The starting design is a 92-residue minibinder with three helices, set against a bacterial protein containing the C-terminal domain of the chromosomal replication initiator DnaA.

Target sequence: MRLAELSKTQKRNPMTKRIKDTIVASRIIEAVCDSAGIEPKEMLSYTRKWRVSYPRFAAMILIRRHTFMSLHDIGKIFKINHANVCYALRKLATSKPGDRLAATYQAAEQALIQQNENL

Starting design: DDDDDDEEDEEEEEEEEEEFEEMIYDLLFEEIKSENFSKRELREYIRELIEELEEALRKIAKNGDSSKSSRLEIRVLIRIIIRLMKMLKAMQ

Modelled complex:
Amino acid sequence: MRLAELSKTQKRNPMTKRIKDTIVASRIIEAVCDSAGIEPKEMLSYTRKWRVSYPRFAAMILIRRHTFMSLHDIGKIFKINHANVCYALRKLATSKPGDRLAATYQAAEQALIQQNENL
Amino acid sequence: DDDDDDEEDEEEEEEEEEEFEEMIYDLLFEEIKSENFSKRELREYIRELIEELEEALRKIAKNGDSSKSSRLEIRVLIRIIIRLMKMLKAMQ
Repeated sequence: MRLAELSKTQKRNPMTKRIKDTIVASRIIEAVCDSAGIEPKEMLSYTRKWRVSYPRFAAMILIRRHTFMSLHDIGKIFKINHANVCYALRKLATSKPGDRLAATYQAAEQALIQQNENL
Repeated sequence: DDDDDDEEDEEEEEEEEEEFEEMIYDLLFEEIKSENFSKRELREYIRELIEELEEALRKIAKNGDSSKSSRLEIRVLIRIIIRLMKMLKAMQ
């Protein structure tokens, strides 16, 4: 490998990537909130009502799929332990089509896809 | 009163953007502080963030993108850069 190839890709500070991932995560939160008819501050609150908690779970899952954020990093956004992020993933994975969580996730995913198509 | 409704909706949306933006900024800044950058590292990182801001601005200019997400990215980057420059100055 030539020296020119080594100098071609200068290593960036990991915090720059975390900033960009956090911005993507914020886009996802906004899209999911719009889809669910709730506000971002409701989603980031501690309410356990499914009208808010299921969109919150959907946002967590979509962030995990569309960024390089760890479960711990995702938990920081939502002010929860990463184990609760794992719970959201498992709850969707064990849900059936037509379940409230599955329907919420599917609607959120479609809203995010449409948002990206306007790029 | 209909005009007030329209004005209130617009003002309410701006307040929501400010609250969300503040939360994102606070989260990111606390993480950056925890890195315990030296003066040299901080100066280099600020330069890197300025490059990211310039790229984000070029992307908007090229594509005409003025979405909420693009505006959030620009505002958060500007806030972080300004705060880090103040932090760098205080380390003298």

All the structures and binding effects described here come from a prediction model, and none from a laboratory measurement.

The binder's first helix lays F20, M23, I24, L27 and L28 across a largely nonpolar surface that includes target I19, T22, I29, L44 and I77, while binder E31 pairs with target R18 and K76. From the second helix, Y45 and L49 meet target M15, T16 and I19, and a cluster of glutamates faces target R12 and K20. The third helix reaches target I23 and R27.

## Variant 1: position 5

Replacing D with R at position 5 is predicted to boost binding, and this variant becomes the current lead. Neither side chain makes lasting contact with the target from this spot early in the first helix, so the contacts do not explain the gain. The arginine may ease repulsion within the binder's very acidic opening stretch.

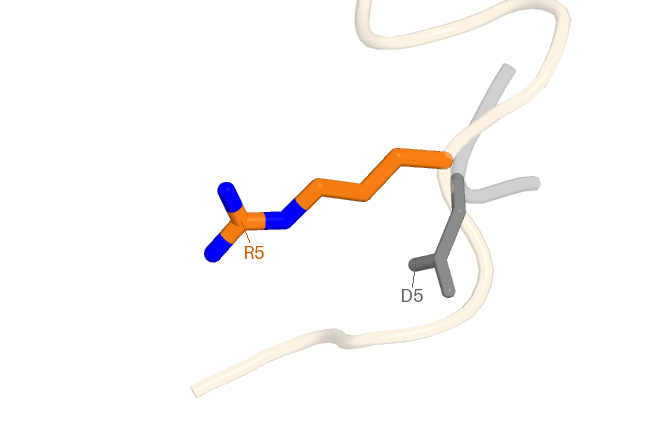
The D to R replacement at position 5, with no target residue near enough to draw; close-ups show the old side chain in gray, the new one in orange and target residues in blue. In every panel, a dashed line is a polar contact in that particular model; some don't hold up in repeat predictions, and the text doesn't count them.

## Variant 2: position 44

With E to Q at position 44, the design scores far below the current lead. Binder E44, in the second helix, has no persistent partner on the target, yet once its charge is removed the model cannot place the binder reliably. No lost contact accounts for this.

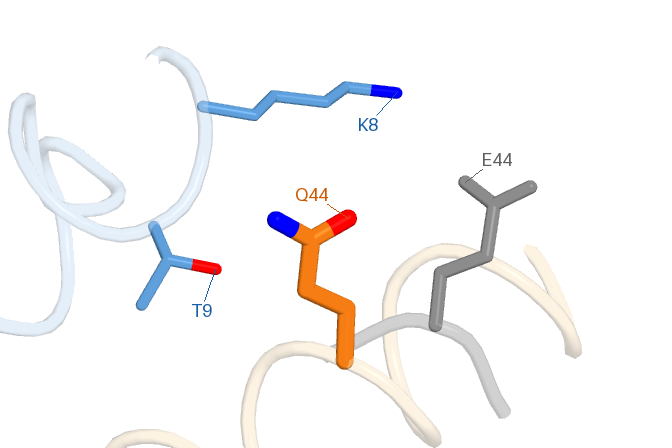
The E to Q replacement at position 44, with target K8 and T9.

## Variant 3: positions 44 and 80

Combining E to Q at position 44 with I to L at position 80 gives a design less likely to bind, by the model, than the current lead. Binder I80, in the third helix, rests against target I19 in the lead. The drop is smaller than with Q44 alone, but the binder's placement is again uncertain, so what the leucine touches is unknown.

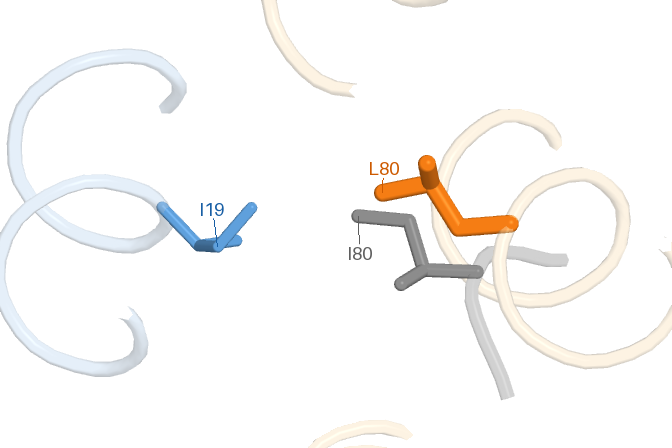
The I to L replacement at position 80, with target I19.

## Variant 4: position 31

E to D at position 31 is predicted to diminish binding sharply. In the current lead, binder E31 lies against target M15 and forms a salt bridge with target R18. Aspartate keeps the charge but is one carbon shorter. The model finds no dependable arrangement for this complex, which leaves the cause open.

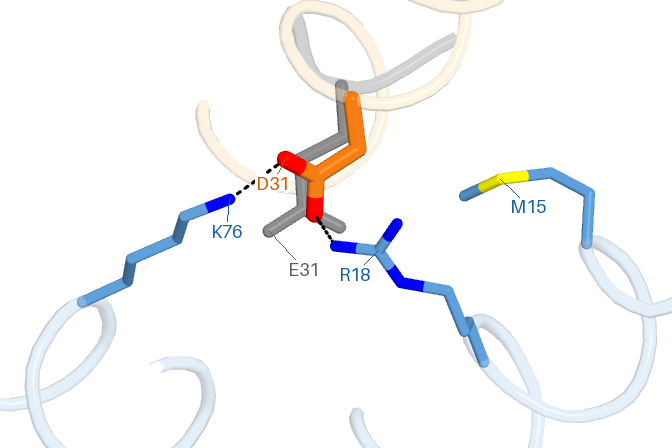
The E to D replacement at position 31, with target M15, R18 and K76.

## Variant 5: positions 31 and 45

E to D at position 31, together with Y to L at position 45, scores far above the current lead, and both replacements are carried forward. Binder D31 touches target M15 and R18 and forms a salt bridge with target K76. Binder L45 keeps the tyrosine's contacts with target N13, M15 and T16, giving up a hydrogen bond to the T16 backbone. Elsewhere, binder F37 reaches target M15 and binder K68 pairs with target D34, while a few contacts, including binder I24 with target T22, disappear.

Only the leucine separates this variant from the previous one. A smaller aliphatic side chain may let the second helix settle more comfortably against the target.

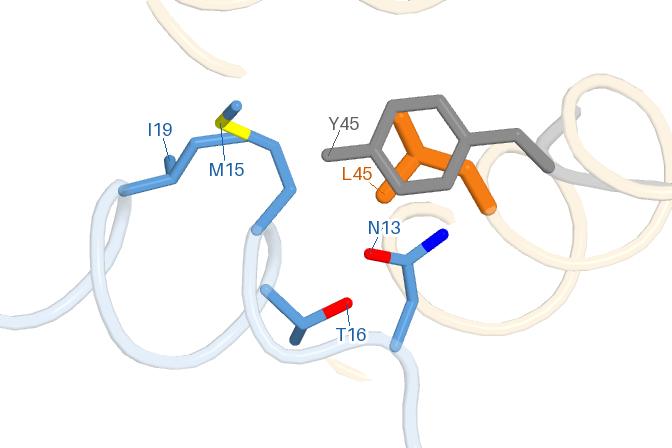
The Y to L replacement at position 45, with target N13, M15, T16 and I19.

## Variant 6: positions 20 and 28

The model rates F to V at position 20 plus L to K at position 28 as much less likely to bind. In the current lead, binder F20 spans target S26, I29, E30, P40 and L44, and binder L28 covers target I19 and T22. The variant has no trustworthy modelled position. Valine could leave a cavity, and lysine could bring charge into a nonpolar contact, but their effects cannot be separated.

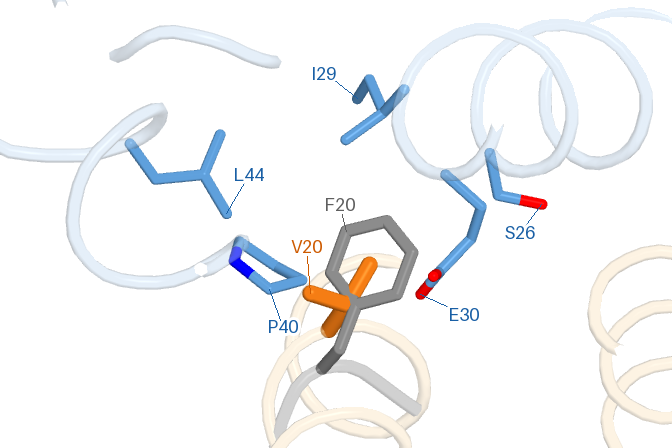
The F to V replacement at position 20, with target S26, I29, E30, P40 and L44.

## Variant 7: position 2

D to N at position 2 leaves predicted binding about the same, and the current lead stays. This residue sits in the binder's N-terminal tail, where neither side chain engages the target consistently.

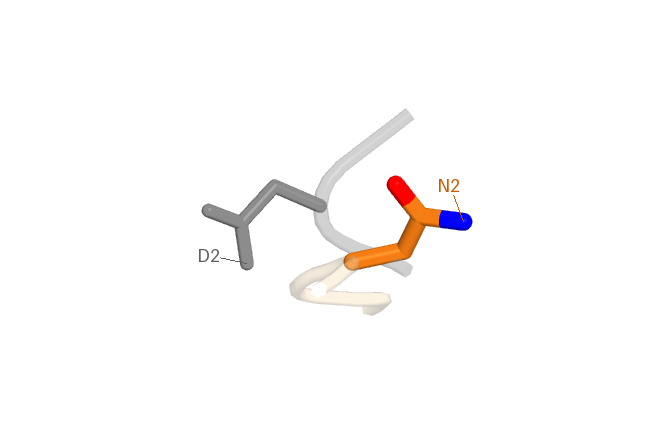
The D to N replacement at position 2, with no target residue near enough to draw.

## Variant 8: position 49

After L to F at position 49, the design scores far below the current lead. The leucine touches target I19, and the phenylalanine touches both I19 and T16. Binder I32 also gains contact with target I19, but binder E48, K68 and S69 lose interactions with target R12, D34 and E30, respectively. The bulky ring probably shifts the binder enough to loosen the edges of the interface.

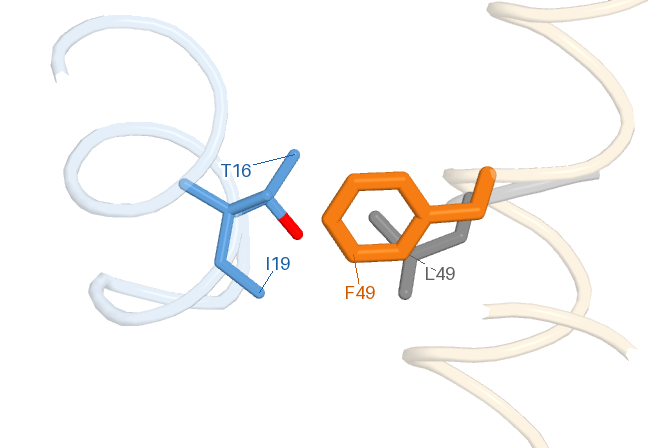
The L to F replacement at position 49, with target T16 and I19.

## Variant 9: position 19

E to D at position 19 scores level with the current lead and is not kept. Binder E19 only grazes target K41, whereas the aspartate forms a salt bridge with it. Ion pairs at an interface's rim compete with water, which may be why this one adds nothing noticeable.

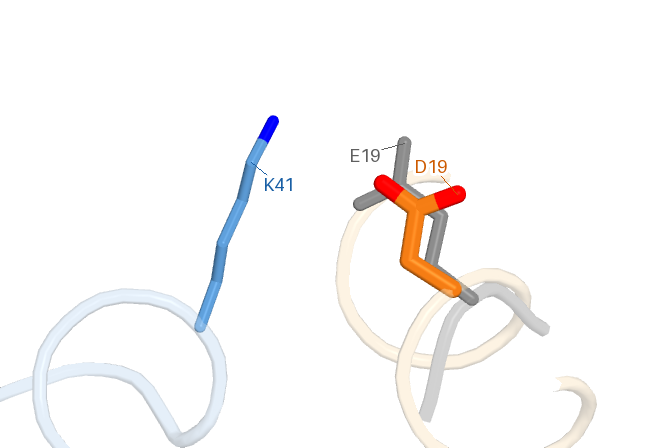
The E to D replacement at position 19, with target K41.

## Variant 10: positions 28 and 68

L to E at position 28 and K to D at position 68 together are predicted to diminish binding greatly. The model no longer settles on a binding arrangement. In the current lead, binder L28 covers target I19 and T22, while binder K68 lies against target E30 and pairs with target D34. One replacement thus puts charge at a nonpolar contact, and the other puts an acid where acids await it. Either could be responsible.

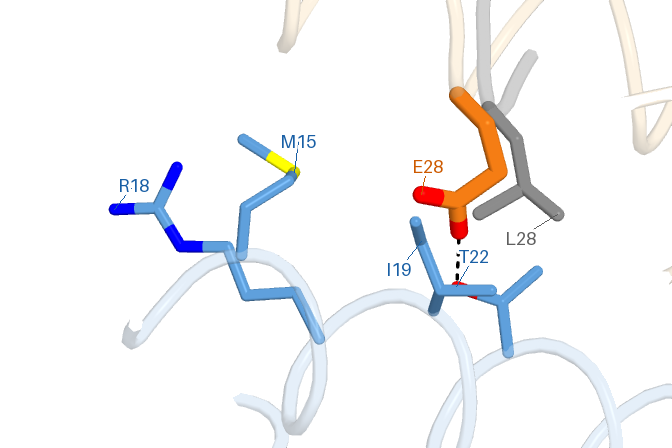
The L to E replacement at position 28, with target M15, R18, I19 and T22.

## Variant 11: position 37

F to Y at position 37 makes the design less likely to bind, by the model. From the loop between the first two helices, binder F37 rests on target N13 and M15, which the tyrosine only brushes. Binder I24 regains target T22, but the bridge from binder K68 to target D34 is lost. The added hydroxyl may keep the ring from lying close.

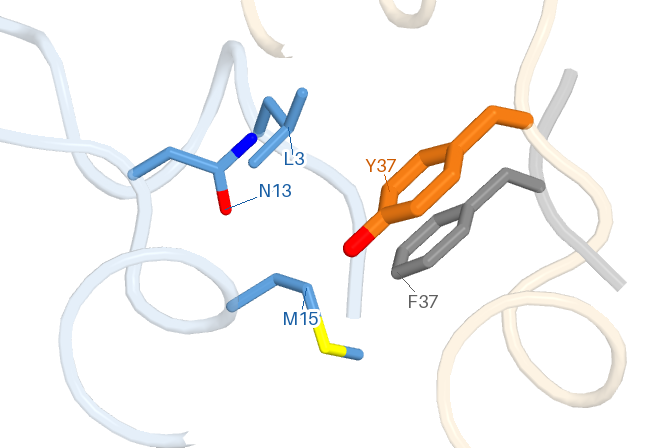
The F to Y replacement at position 37, with target L3, N13 and M15.

## Variant 12: position 31

Restoring glutamate, D to E at position 31, scores about the same as the current lead, so D31 stays. The longer side chain forms salt bridges with target R18 and K76, but it leaves target M15 and approaches the like charge of target D73. Since either acid serves when L45 is present, the large gain in variant 5 appears to come mainly from the leucine.

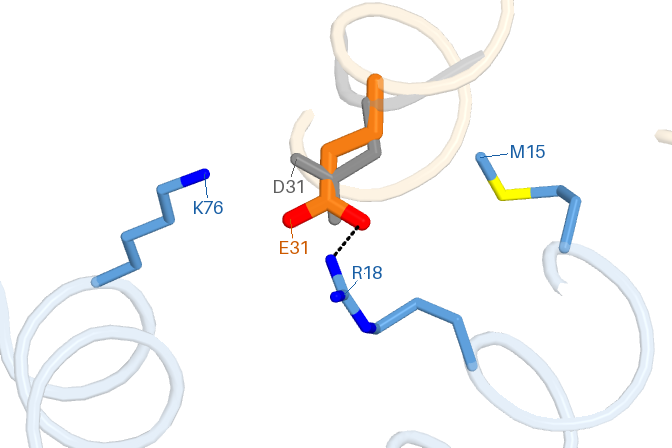
The D to E replacement at position 31, with target M15, R18 and K76.

## Variant 13: position 73

E to S at position 73 has little effect on predicted binding and is set aside. Binder E73, in the third helix, touches target I23 and forms a salt bridge with target R27. Serine offers R27 a hydrogen bond instead, and binder V76 takes up contact with target I23, although binder S69 loses its hydrogen bond to target E30. These exchanges seem to balance.

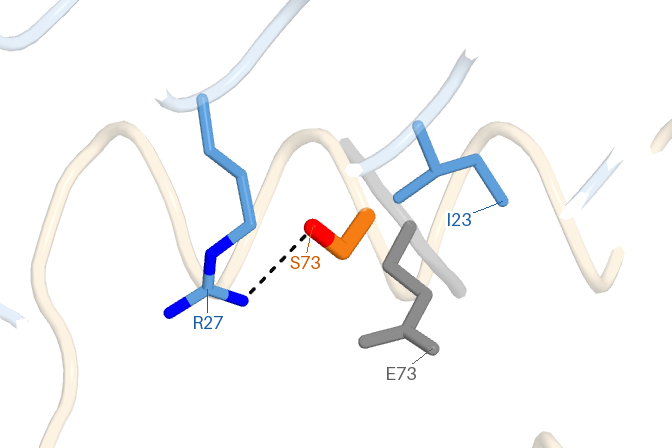
The E to S replacement at position 73, with target I23 and R27.

## Variant 14: position 20

With F to Y at position 20, the design is about as likely to bind, by the model, and the current lead is unchanged. Tyrosine keeps the ring's contacts with target S26, I29, E30, P40 and L44 and adds a hydrogen bond to the S26 backbone. That bond may merely repay the cost of taking the hydroxyl out of water.

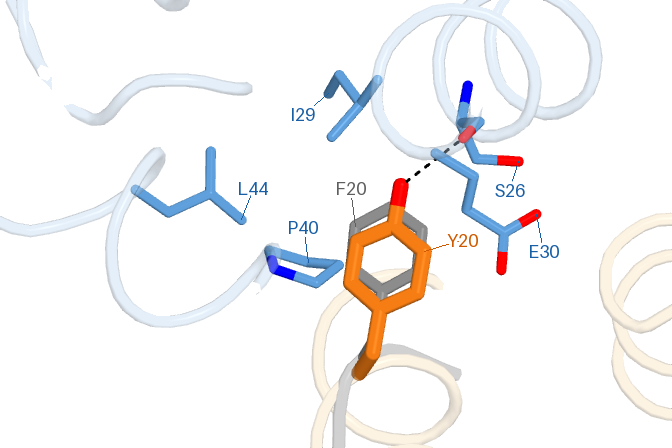
The F to Y replacement at position 20, with target S26, I29, E30, P40 and L44.

## Variant 15: position 73

E to D at position 73 scores below the current lead. The aspartate still touches target I23 and pairs with target R27, and binder V76 gains I23. However, binder L27, K68 and S69 lose interactions with target K76, D34 and E30, respectively. Because serine is tolerated, shortness alone is an unlikely cause. Holding the salt bridge with a shorter arm may pull the binder out of position.

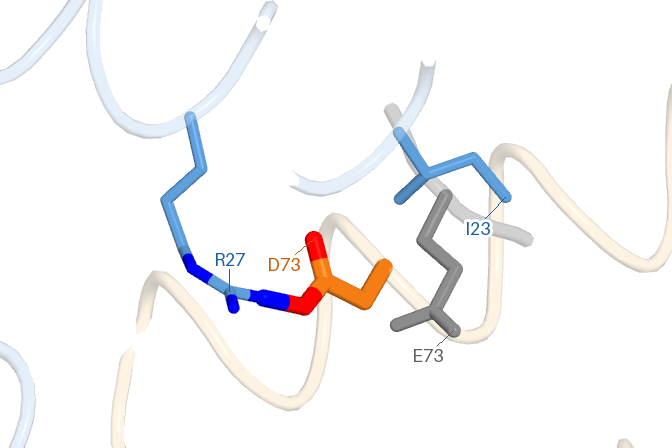
The E to D replacement at position 73, with target I23 and R27.

## Variant 16: position 23

M to Y at position 23 is predicted to boost binding, and this variant becomes the current lead. The tyrosine keeps the methionine's contact with target L44 and adds a hydrogen bond to the backbone of target I77, while binder L27 loses touch with target K76. A rigid ring with a polar tip seems well suited to a nonpolar patch bordered by accessible backbone.

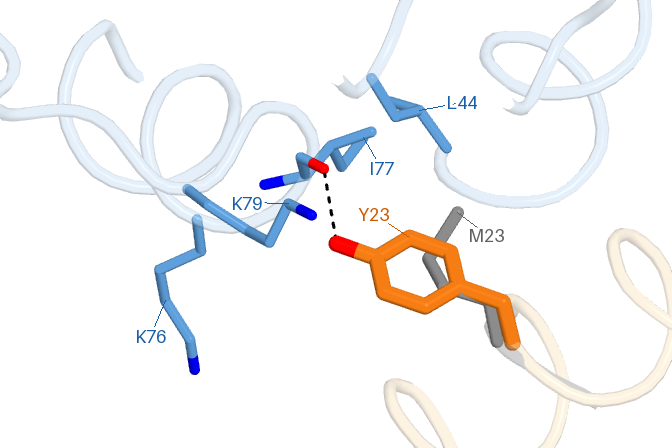
The M to Y replacement at position 23, with target L44, K76, I77 and K79.

## Variant 17: positions 24 and 31

I to A at position 24, paired with D to Q at position 31, scores far below the current lead. Binder I24 sits against target S26, which alanine scarcely reaches. Binder D31 forms salt bridges with target R18 and K76 in this lead, whereas neutral glutamine loses them and only skims target M15 and R18. Binder E35 picks up target R18 and binder L45 reaches target I19, but binder F20 and S69 lose contact with target L44 and E30, respectively. Lost bulk and lost charge could both contribute.

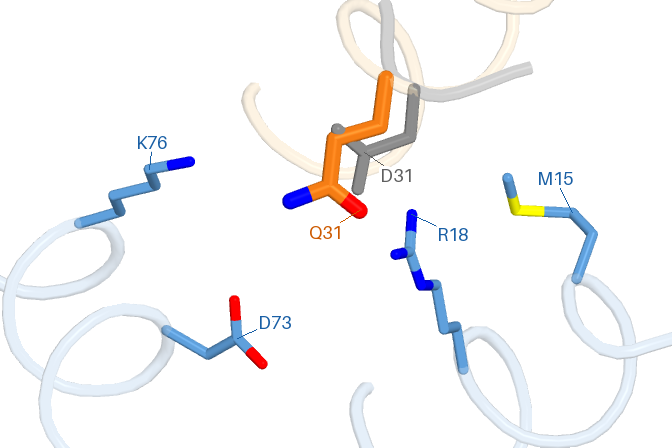
The D to Q replacement at position 31, with target M15, R18, D73 and K76.

## The resulting design

The best design overall is variant 16, which carries D to R at position 5, M to Y at position 23, E to D at position 31 and Y to L at position 45. It scores far above the starting design, and the model is confident in its interface.

Final design: DDDDRDEEDEEEEEEEEEEFEEYIYDLLFEDIKSENFSKRELRELIRELIEELEEALRKIAKNGDSSKSSRLEIRVLIRIIIRLMKMLKAMQ

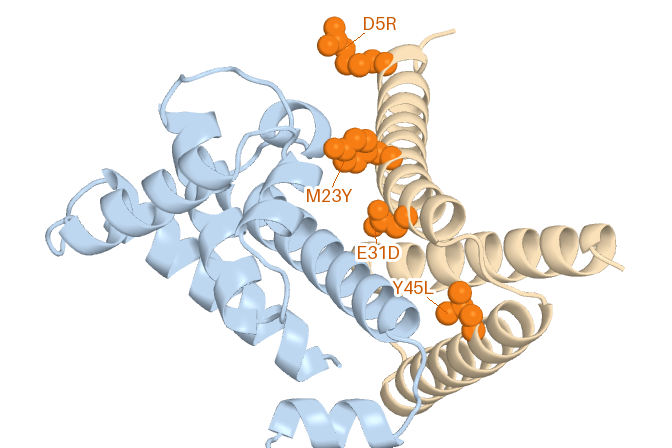
The whole final complex, with the target in pale blue, the binder in pale orange and the side chains that differ from the start as orange spheres.

## What this target asks of a binder

The predictions favor a nonpolar core along the binder's first two helices. It has an aromatic ring, F or Y, at position 20 and tyrosine at 23, reaching target L44 and the I77 backbone. Leucine is preferred at 45, beside target M15 and T16, and at 49, against target I19, with phenylalanine at 37. Binder I24 and L28 are worth retaining, though they were only replaced alongside other residues.

Around this core, the model favors complementary polar groups: either acid at 31 for target R18 and K76 when L45 is present, and E or S at 73 for target R27. Lysine at 68, facing target D34, also looks worth keeping. Away from steady contacts, R at 5 and E at 44 are preferred for reasons the interface does not reveal.

The predictions argue against the aromatic rings tried at 45 and 49, tyrosine at 37, glutamine at 44 and aspartate at 73. The paired replacements also warn, less specifically, against charge at 28, small side chains at 20 or 24, a neutral residue at 31 and an acid at 68. An added hydrogen bond or salt bridge does not by itself ensure better predicted binding.